# A nanobody against a Spirochaetales 8-oxo-dGTP diphosphatase

The starting nanobody: QVQLVESGGGLVQAGGSLRLSCTASGYTLSGSIVAWYRQAPGKERELVAAIFVDGRTLYADSVKGRFTISRDNTKNTVSLQMDSLKPEDTAVYYCNANPLEPGYTGRNNFWGQGTQVTVSS

Its target, 8-oxo-dGTP diphosphatase from Spirochaetales (possibly one domain of it): MKDAIQNVAAGIFIKDRQVLIAQRNRTTRNPAFRGLWEFPGGKQEEGETILQCLEREIMEEFAVRCRADKILIESPYAYDFGAINLVGISGELLDENLTLTVHDAYRWVRIEDLPNYAFPPADLPLIEHIKNLR

Backbone model:
Amino acid sequence: MKDAIQNVAAGIFIKDRQVLIAQRNRTTRNPAFRGLWEFPGGKQEEGETILQCLEREIMEEFAVRCRADKILIESPYAYDFGAINLVGISGELLDENLTLTVHDAYRWVRIEDLPNYAFPPADLPLIEHIKNLR
Amino acid sequence: QVQLVESGGGLVQAGGSLRLSCTASGYTLSGSIVAWYRQAPGKERELVAAIFVDGRTLYADSVKGRFTISRDNTKNTVSLQMDSLKPEDTAVYYCNANPLEPGYTGRNNFWGQGTQVTVSS
């Protein structure tokens, strides 16, 4: 028996009308997701809130601290192997010098340019929500 | 103390309908993902349907078009309408609430005791 639907934190970090995105590496287990861009984050673990999950994942993935502020949107999505709830969370990075530990690249991109990047389907509602922010 | 209570199970002939309900006490379901799982004898527990905080829904392929999940926040209840029931739908059905609100941790995932659904040929 498999676990309940997993919450997955996705960080929405906006600075100067640009948003942080990161590119999944070539060793990503699911071949369909290799090289796709994403809002960085990861799966919620036992004993942490979804906001704490984002803060932990950003430290693990970029070696910087962040402050997670609030949940903006959720994006439920079913894959062949199960279902997830991708949770878009607003926040602020507390350091500008990101060190990649698992991603192949990161970029600060203008919100209007997001359609130029390939994302997994679960991330698409987050993009639409971001486009409607002030 | 948080409790989830399932109701509405029972014995029904194939082709019939049942409506399951999950009501929470000590907790407000509107801030949670609420899902129905089922476990048949000798099988692993499987996701049947889920309703998310923003109202979007998911269904297992085996139940699409026959089952409908809905939320009534005024009664703190999530329901599963099961139509066109088949013998293979026979299982214990469990309600699960997964809080999304910032004050809850991952281990605050709540389960009900289950309600038996039996569909005879």

The binder's CDR2 lies against a target strand, with Val53 and Asp54 hydrogen-bonding through their backbones to target Glu74. Binder Phe52 rests on target Ile5, Pro76 and Asn85. CDR3 stretches from the target's Asn7 to its loop around Glu46, while the framework meets the target's N-terminus. Numbering is sequential along each chain, not by an antibody scheme.

Every structure and outcome here is a model's prediction, not a laboratory measurement. Each mutant is built on and compared with the baseline, the best design so far.

## CDR2 and its neighbouring loops

Q: What happens with leucine in place of Asp54 and asparagine in place of Arg107?

A: The mutant ranks higher and becomes the baseline. Asp54 sits near the like-charged target Glu74. Leucine removes that pairing, keeps the backbone hydrogen bond and packs against target Ile73. Asn107, like arginine, contacts target Glu46. Relieved repulsion is a plausible cause, though the substitutions are not separated.

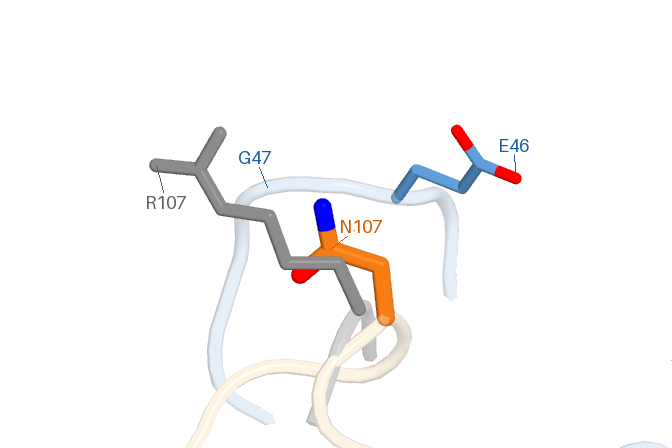
Asparagine in place of Arg107 beside target Glu46 and Gly47, with the old side chain gray, the new one orange and target residues blue. These views use one predicted model apiece and draw its polar contacts as dashes; the text counts only contacts that most of the models share.

Q: How do tyrosine in place of Ala35 and threonine in place of Leu54 fare?

A: They bring a large predicted loss, and no reliable pose emerges. Ala35 only grazes target Ile5 and may lack room for a ring, while threonine may not reach target Ile73 as leucine does. Either could be responsible.

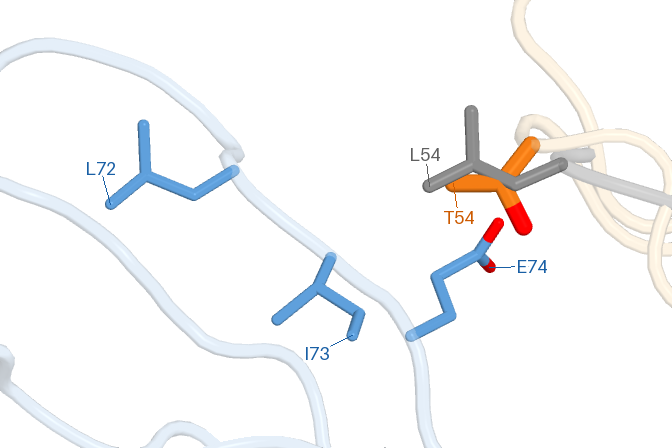
Threonine in place of Leu54, with target Leu72, Ile73 and Glu74.

Q: What does threonine in place of Pro102 do?

A: It is predicted to be helpful and joins the baseline. Pro102 has no steady contact in the baseline, and threonine merely brushes target Thr49. Nearby, however, binder Leu100 gains a backbone hydrogen bond with target Ile50 and binder Glu101 packs on target Ile71, while binder Val53 and Thr105 lose packing. Removing the rigid proline probably lets CDR3 resettle.

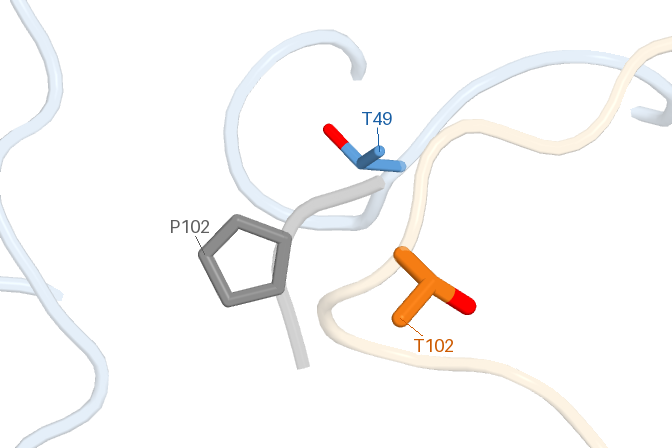
Threonine in place of Pro102, with target Thr49.

Q: What about leucine in place of Val53, asparagine in place of Arg56 and glutamate in place of Tyr104?

A: The ranking hardly moves, so the baseline stands. Position 53 keeps its backbone bond to target Glu74. Asn56 retains arginine's packing on target Pro76 and adds a hydrogen bond to that glutamate's backbone. Glu104 gives up tyrosine's faint touch on target Gly47.

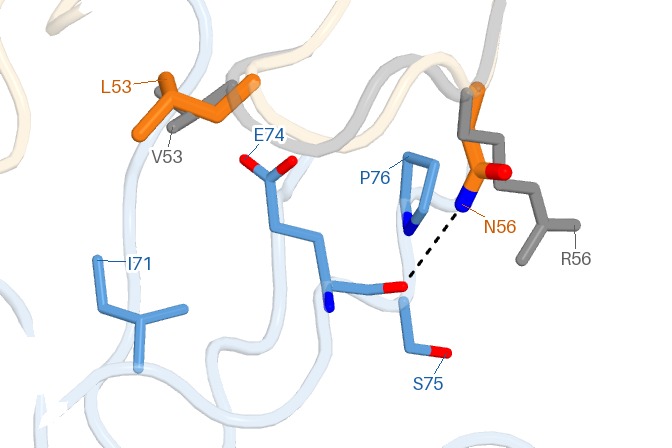
Asparagine in place of Arg56 and leucine in place of Val53, with target Ile71, Glu74, Ser75 and Pro76.

Q: How does valine in place of Leu54 compare?

A: Predicted affinity is much lower. In the baseline, Leu54 packs on both Ile71 and Ile73 of the target. Valine keeps the backbone bond and contacts target Glu74, but misses both isoleucines. This lone substitution suggests that hydrophobicity is not enough without leucine's reach and shape.

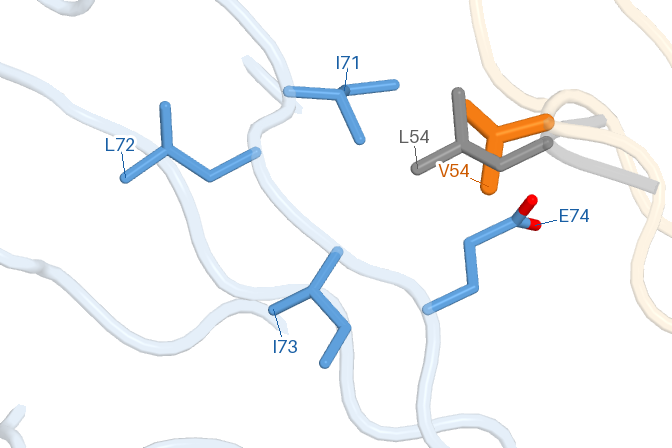
Valine in place of Leu54, with target Ile71 through Glu74.

Q: What follows from threonine in place of Ile33, leucine in place of Ala50 and tryptophan in place of Leu54?

A: The mutant is far inferior by the score and has no dependable pose. Threonine may weaken Ile33's packing on target Asn85, leucine adds bulk where alanine has no steady contact, and tryptophan may fit the target's isoleucines poorly. Their effects cannot be untangled.

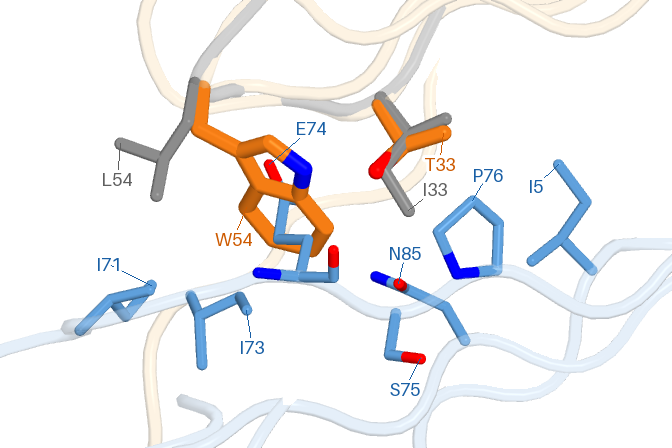
Tryptophan in place of Leu54 and threonine in place of Ile33, laid onto the baseline pose near target Ile71, Ile73, Glu74 and Asn85.

## The CDR2 aromatic and CDR3

Q: What is the effect of glutamine in place of Phe52 and aspartate in place of Glu101?

A: The pair ranks far lower, leaving the pose uncertain. Phe52 spans target Ile5, Glu74, Pro76 and Asn85, a surface that flexible, polar glutamine probably covers poorly. The shorter Asp101 may also lose glutamate's contact with target Ile71.

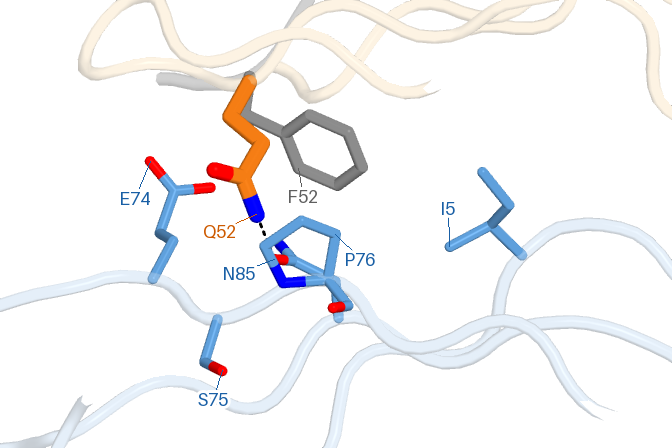
Glutamine in place of Phe52, with target Ile5, Glu74, Pro76 and Asn85.

Q: What does proline in place of Gly106 change?

A: It is predicted to be harmless, but is not adopted. Glycine's backbone hydrogen bond with target Gly47 gives way to packing on target Glu48 and Thr49, apparently an even trade.

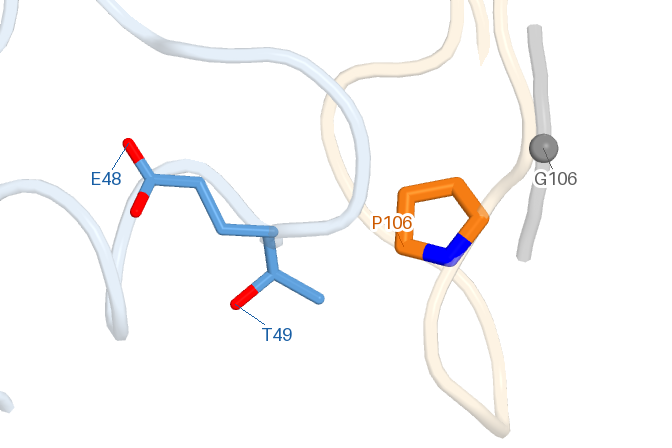
Proline in place of Gly106 near target Glu48 and Thr49, with the old binder laid onto the new pose.

Q: How do lysine in place of Phe52 and tyrosine in place of Asn108 perform?

A: Together they are predicted to be very harmful, and the model finds no convincing pose. Asn108 only skims target Gln44 and Glu46, so losing Phe52's broad packing is the likelier cause, although tyrosine may contribute.

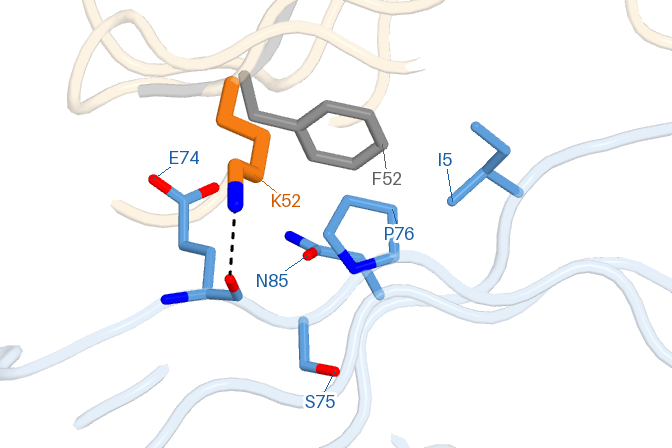
Lysine in place of Phe52, with target Ile5, Glu74, Pro76 and Asn85.

Q: What comes of alanine in place of Leu54 and isoleucine in place of Thr102?

A: The result is a predicted loss. Alanine keeps the backbone bond to target Glu74 but loses target Ile71 and Ile73. Ile102 trades a light touch on target Thr49 for packing on target Leu51, which might compensate in part. The drop is smaller than with valine, so length at 54 cannot explain everything.

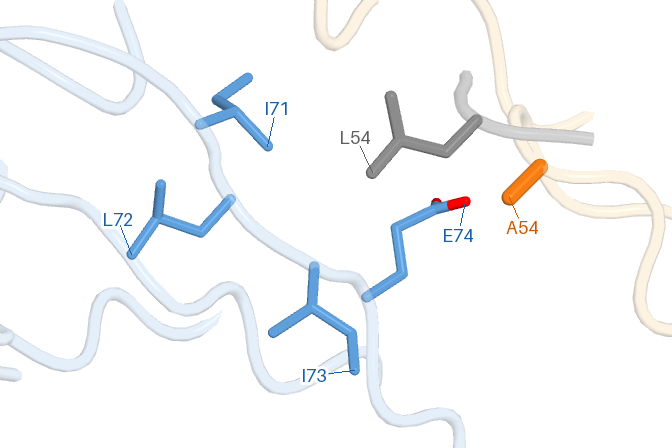
Alanine in place of Leu54, with target Ile71 through Glu74.

Q: What happens with lysine in place of Asn108?

A: Predicted affinity is about the same, and asparagine stays. Lysine turns faint contacts into a hydrogen bond to target Gln44's backbone, plus packing and a backbone bond with target Glu46. Such polar contacts may gain little over contact with water.

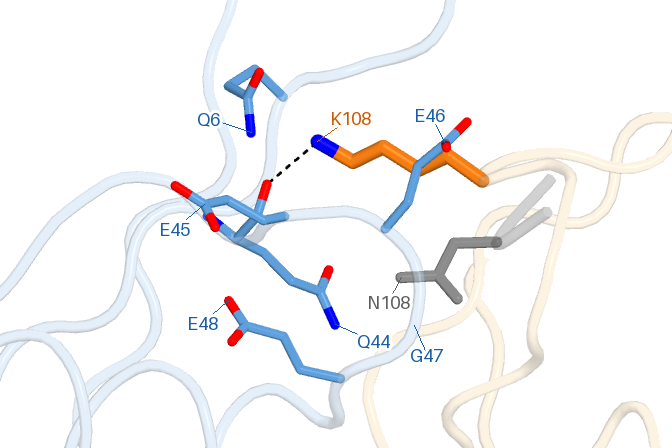
Lysine in place of Asn108, with target Gln44, Glu45 and Glu46.

Q: How does histidine in place of Phe52 fare?

A: It is inferior by the score. Histidine still packs on target Glu74, Pro76 and Asn85, and adds a hydrogen bond to the glutamate, but loses target Ile5. Hydrophobic coverage seems to matter more here than a polar bond, consistent with the glutamine and lysine mutants.

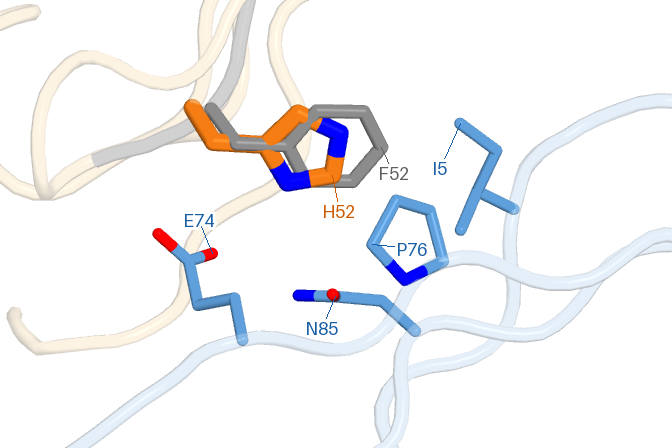
Histidine in place of Phe52, with target Ile5, Glu74, Pro76 and Asn85.

## CDR3 beside the target's Glu46 loop

Q: What does serine in place of Asn107 do?

A: The mutant ranks level with the baseline, which is retained. Both small polar side chains only graze target Glu46.

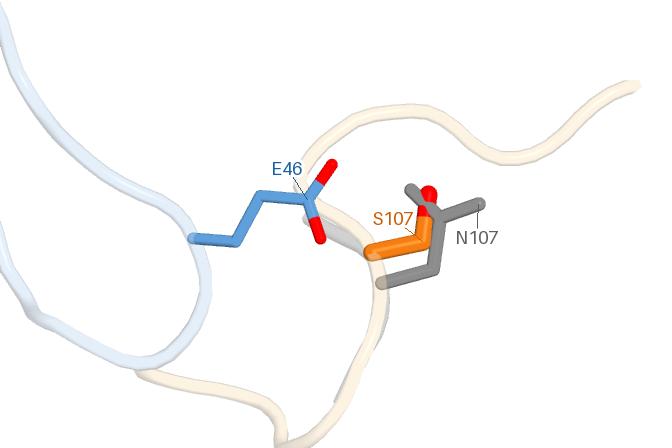
Serine in place of Asn107, with target Glu46.

Q: And arginine in place of Tyr104?

A: The prediction is essentially unchanged, so tyrosine remains. Its slight contact with target Gly47 disappears, and arginine finds no steady partner despite the loop's glutamates.

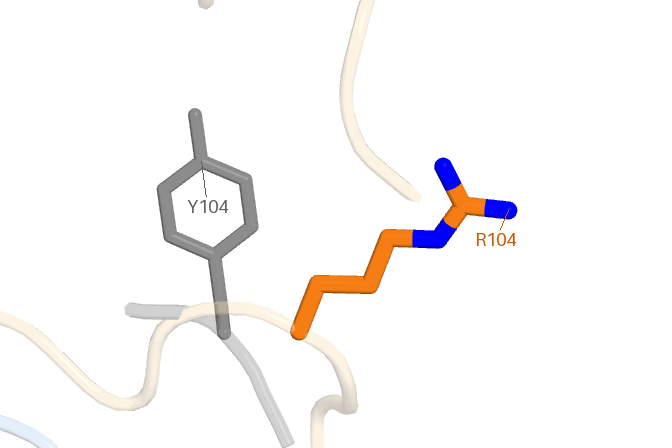
Arginine in place of Tyr104, with no target residue close enough to be drawn.

Q: What about tyrosine in place of Asn107?

A: There is neither a predicted gain nor a loss, and it is not kept. Tyrosine brushes target Glu46 just as asparagine does. Binder Arg45 and Trp111 gain packing on target Met1 without evident benefit.

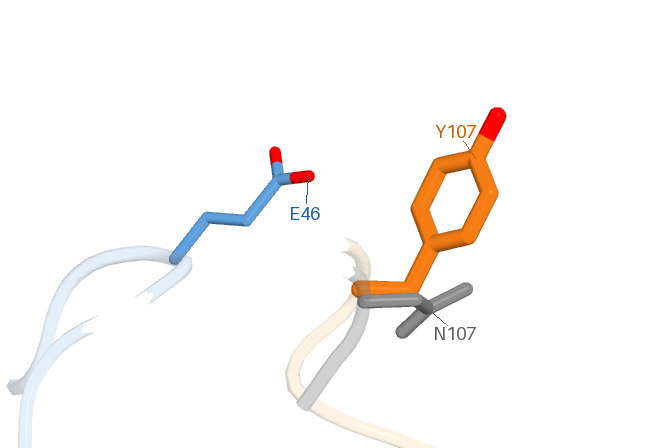
Tyrosine in place of Asn107, with target Glu46.

Q: How does leucine in place of Asn107 compare?

A: It ties with the baseline, which again stands. Contact with target Glu46 remains marginal, probably explaining why such different side chains are interchangeable here.

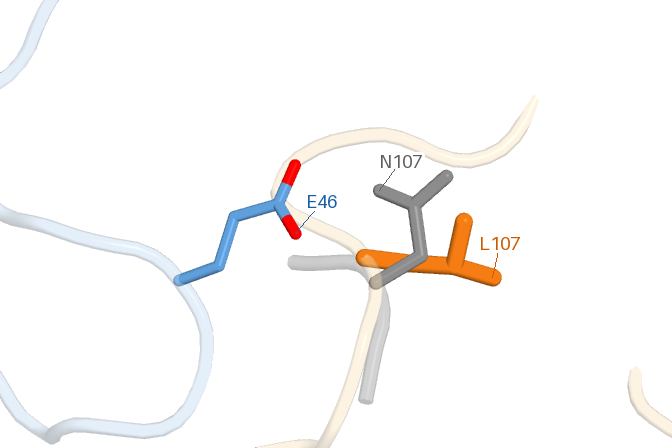
Leucine in place of Asn107, with target Glu46.

## Across CDR2 and CDR3

Q: What happens with asparagine in place of Arg56, phenylalanine in place of Asn98 and proline in place of Gly106?

A: The mutant shows a predicted gain and becomes the baseline. Asn56 keeps target Pro76 and bonds to target Glu74's backbone. Phe98 exchanges asparagine's hydrogen bonds with target Ile5 and Asn7 for hydrophobic packing on that isoleucine. Pro106 loses the bond to target Gly47 and skims target Glu46.

The pose also shifts. Binder Leu100 trades its backbone bond with target Ile50 for one to target Asn7, binder Glu101 bonds to target Gln44, and binder Ile33 leaves target Asn85. Asn56 and Pro106 each appear in earlier neutral mutants, which points toward Phe98, but no mutant tests it alone.

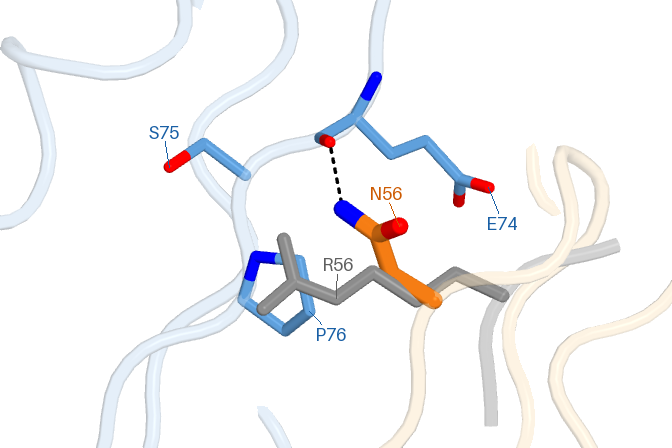
Asparagine in place of Arg56, with target Glu74, Ser75 and Pro76.

## What the target wants

This last mutant is the best overall, ranking far above the start with a confidently modelled interface. It carries Leu54, Asn56, Phe98, Thr102, Pro106 and Asn107.

Its sequence: QVQLVESGGGLVQAGGSLRLSCTASGYTLSGSIVAWYRQAPGKERELVAAIFVLGNTLYADSVKGRFTISRDNTKNTVSLQMDSLKPEDTAVYYCNAFPLETGYTPNNNFWGQGTQVTVSS

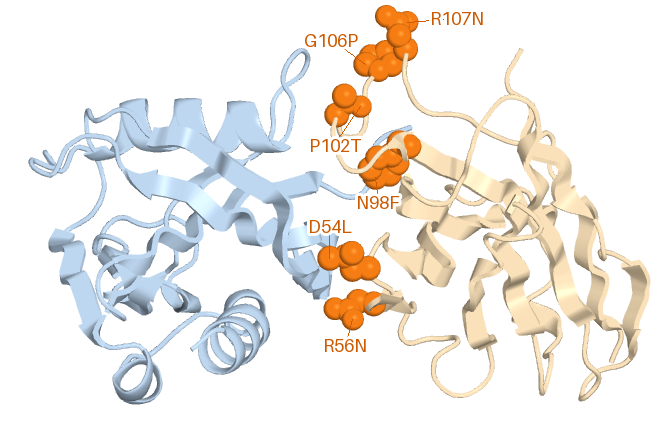
The final complex, target pale blue and binder pale orange, with side chains that differ from the start as orange spheres.

The predictions favor a hydrophobic CDR2 held against target Glu74 by backbone bonds from binder positions 53 and 54. Position 52 suits phenylalanine, covering target Ile5, Pro76 and Asn85. Position 54 suits leucine, reaching target Ile73. Binder Asn56 and Leu58 add packing on target Pro76.

In CDR3, they favor threonine over proline at 102, with positions 100 to 102 making backbone bonds to target Asn7, Gln44 and Ile50. Phenylalanine at 98 against target Ile5 looks useful, though only as part of a combination. Positions 104 and 106 to 108 tolerate varied side chains, with no predicted reward for those tried singly.

The predictions argue against polar or charged replacements at 52, shorter side chains at 54 and, less certainly, tryptophan there or an acidic residue facing target Glu74.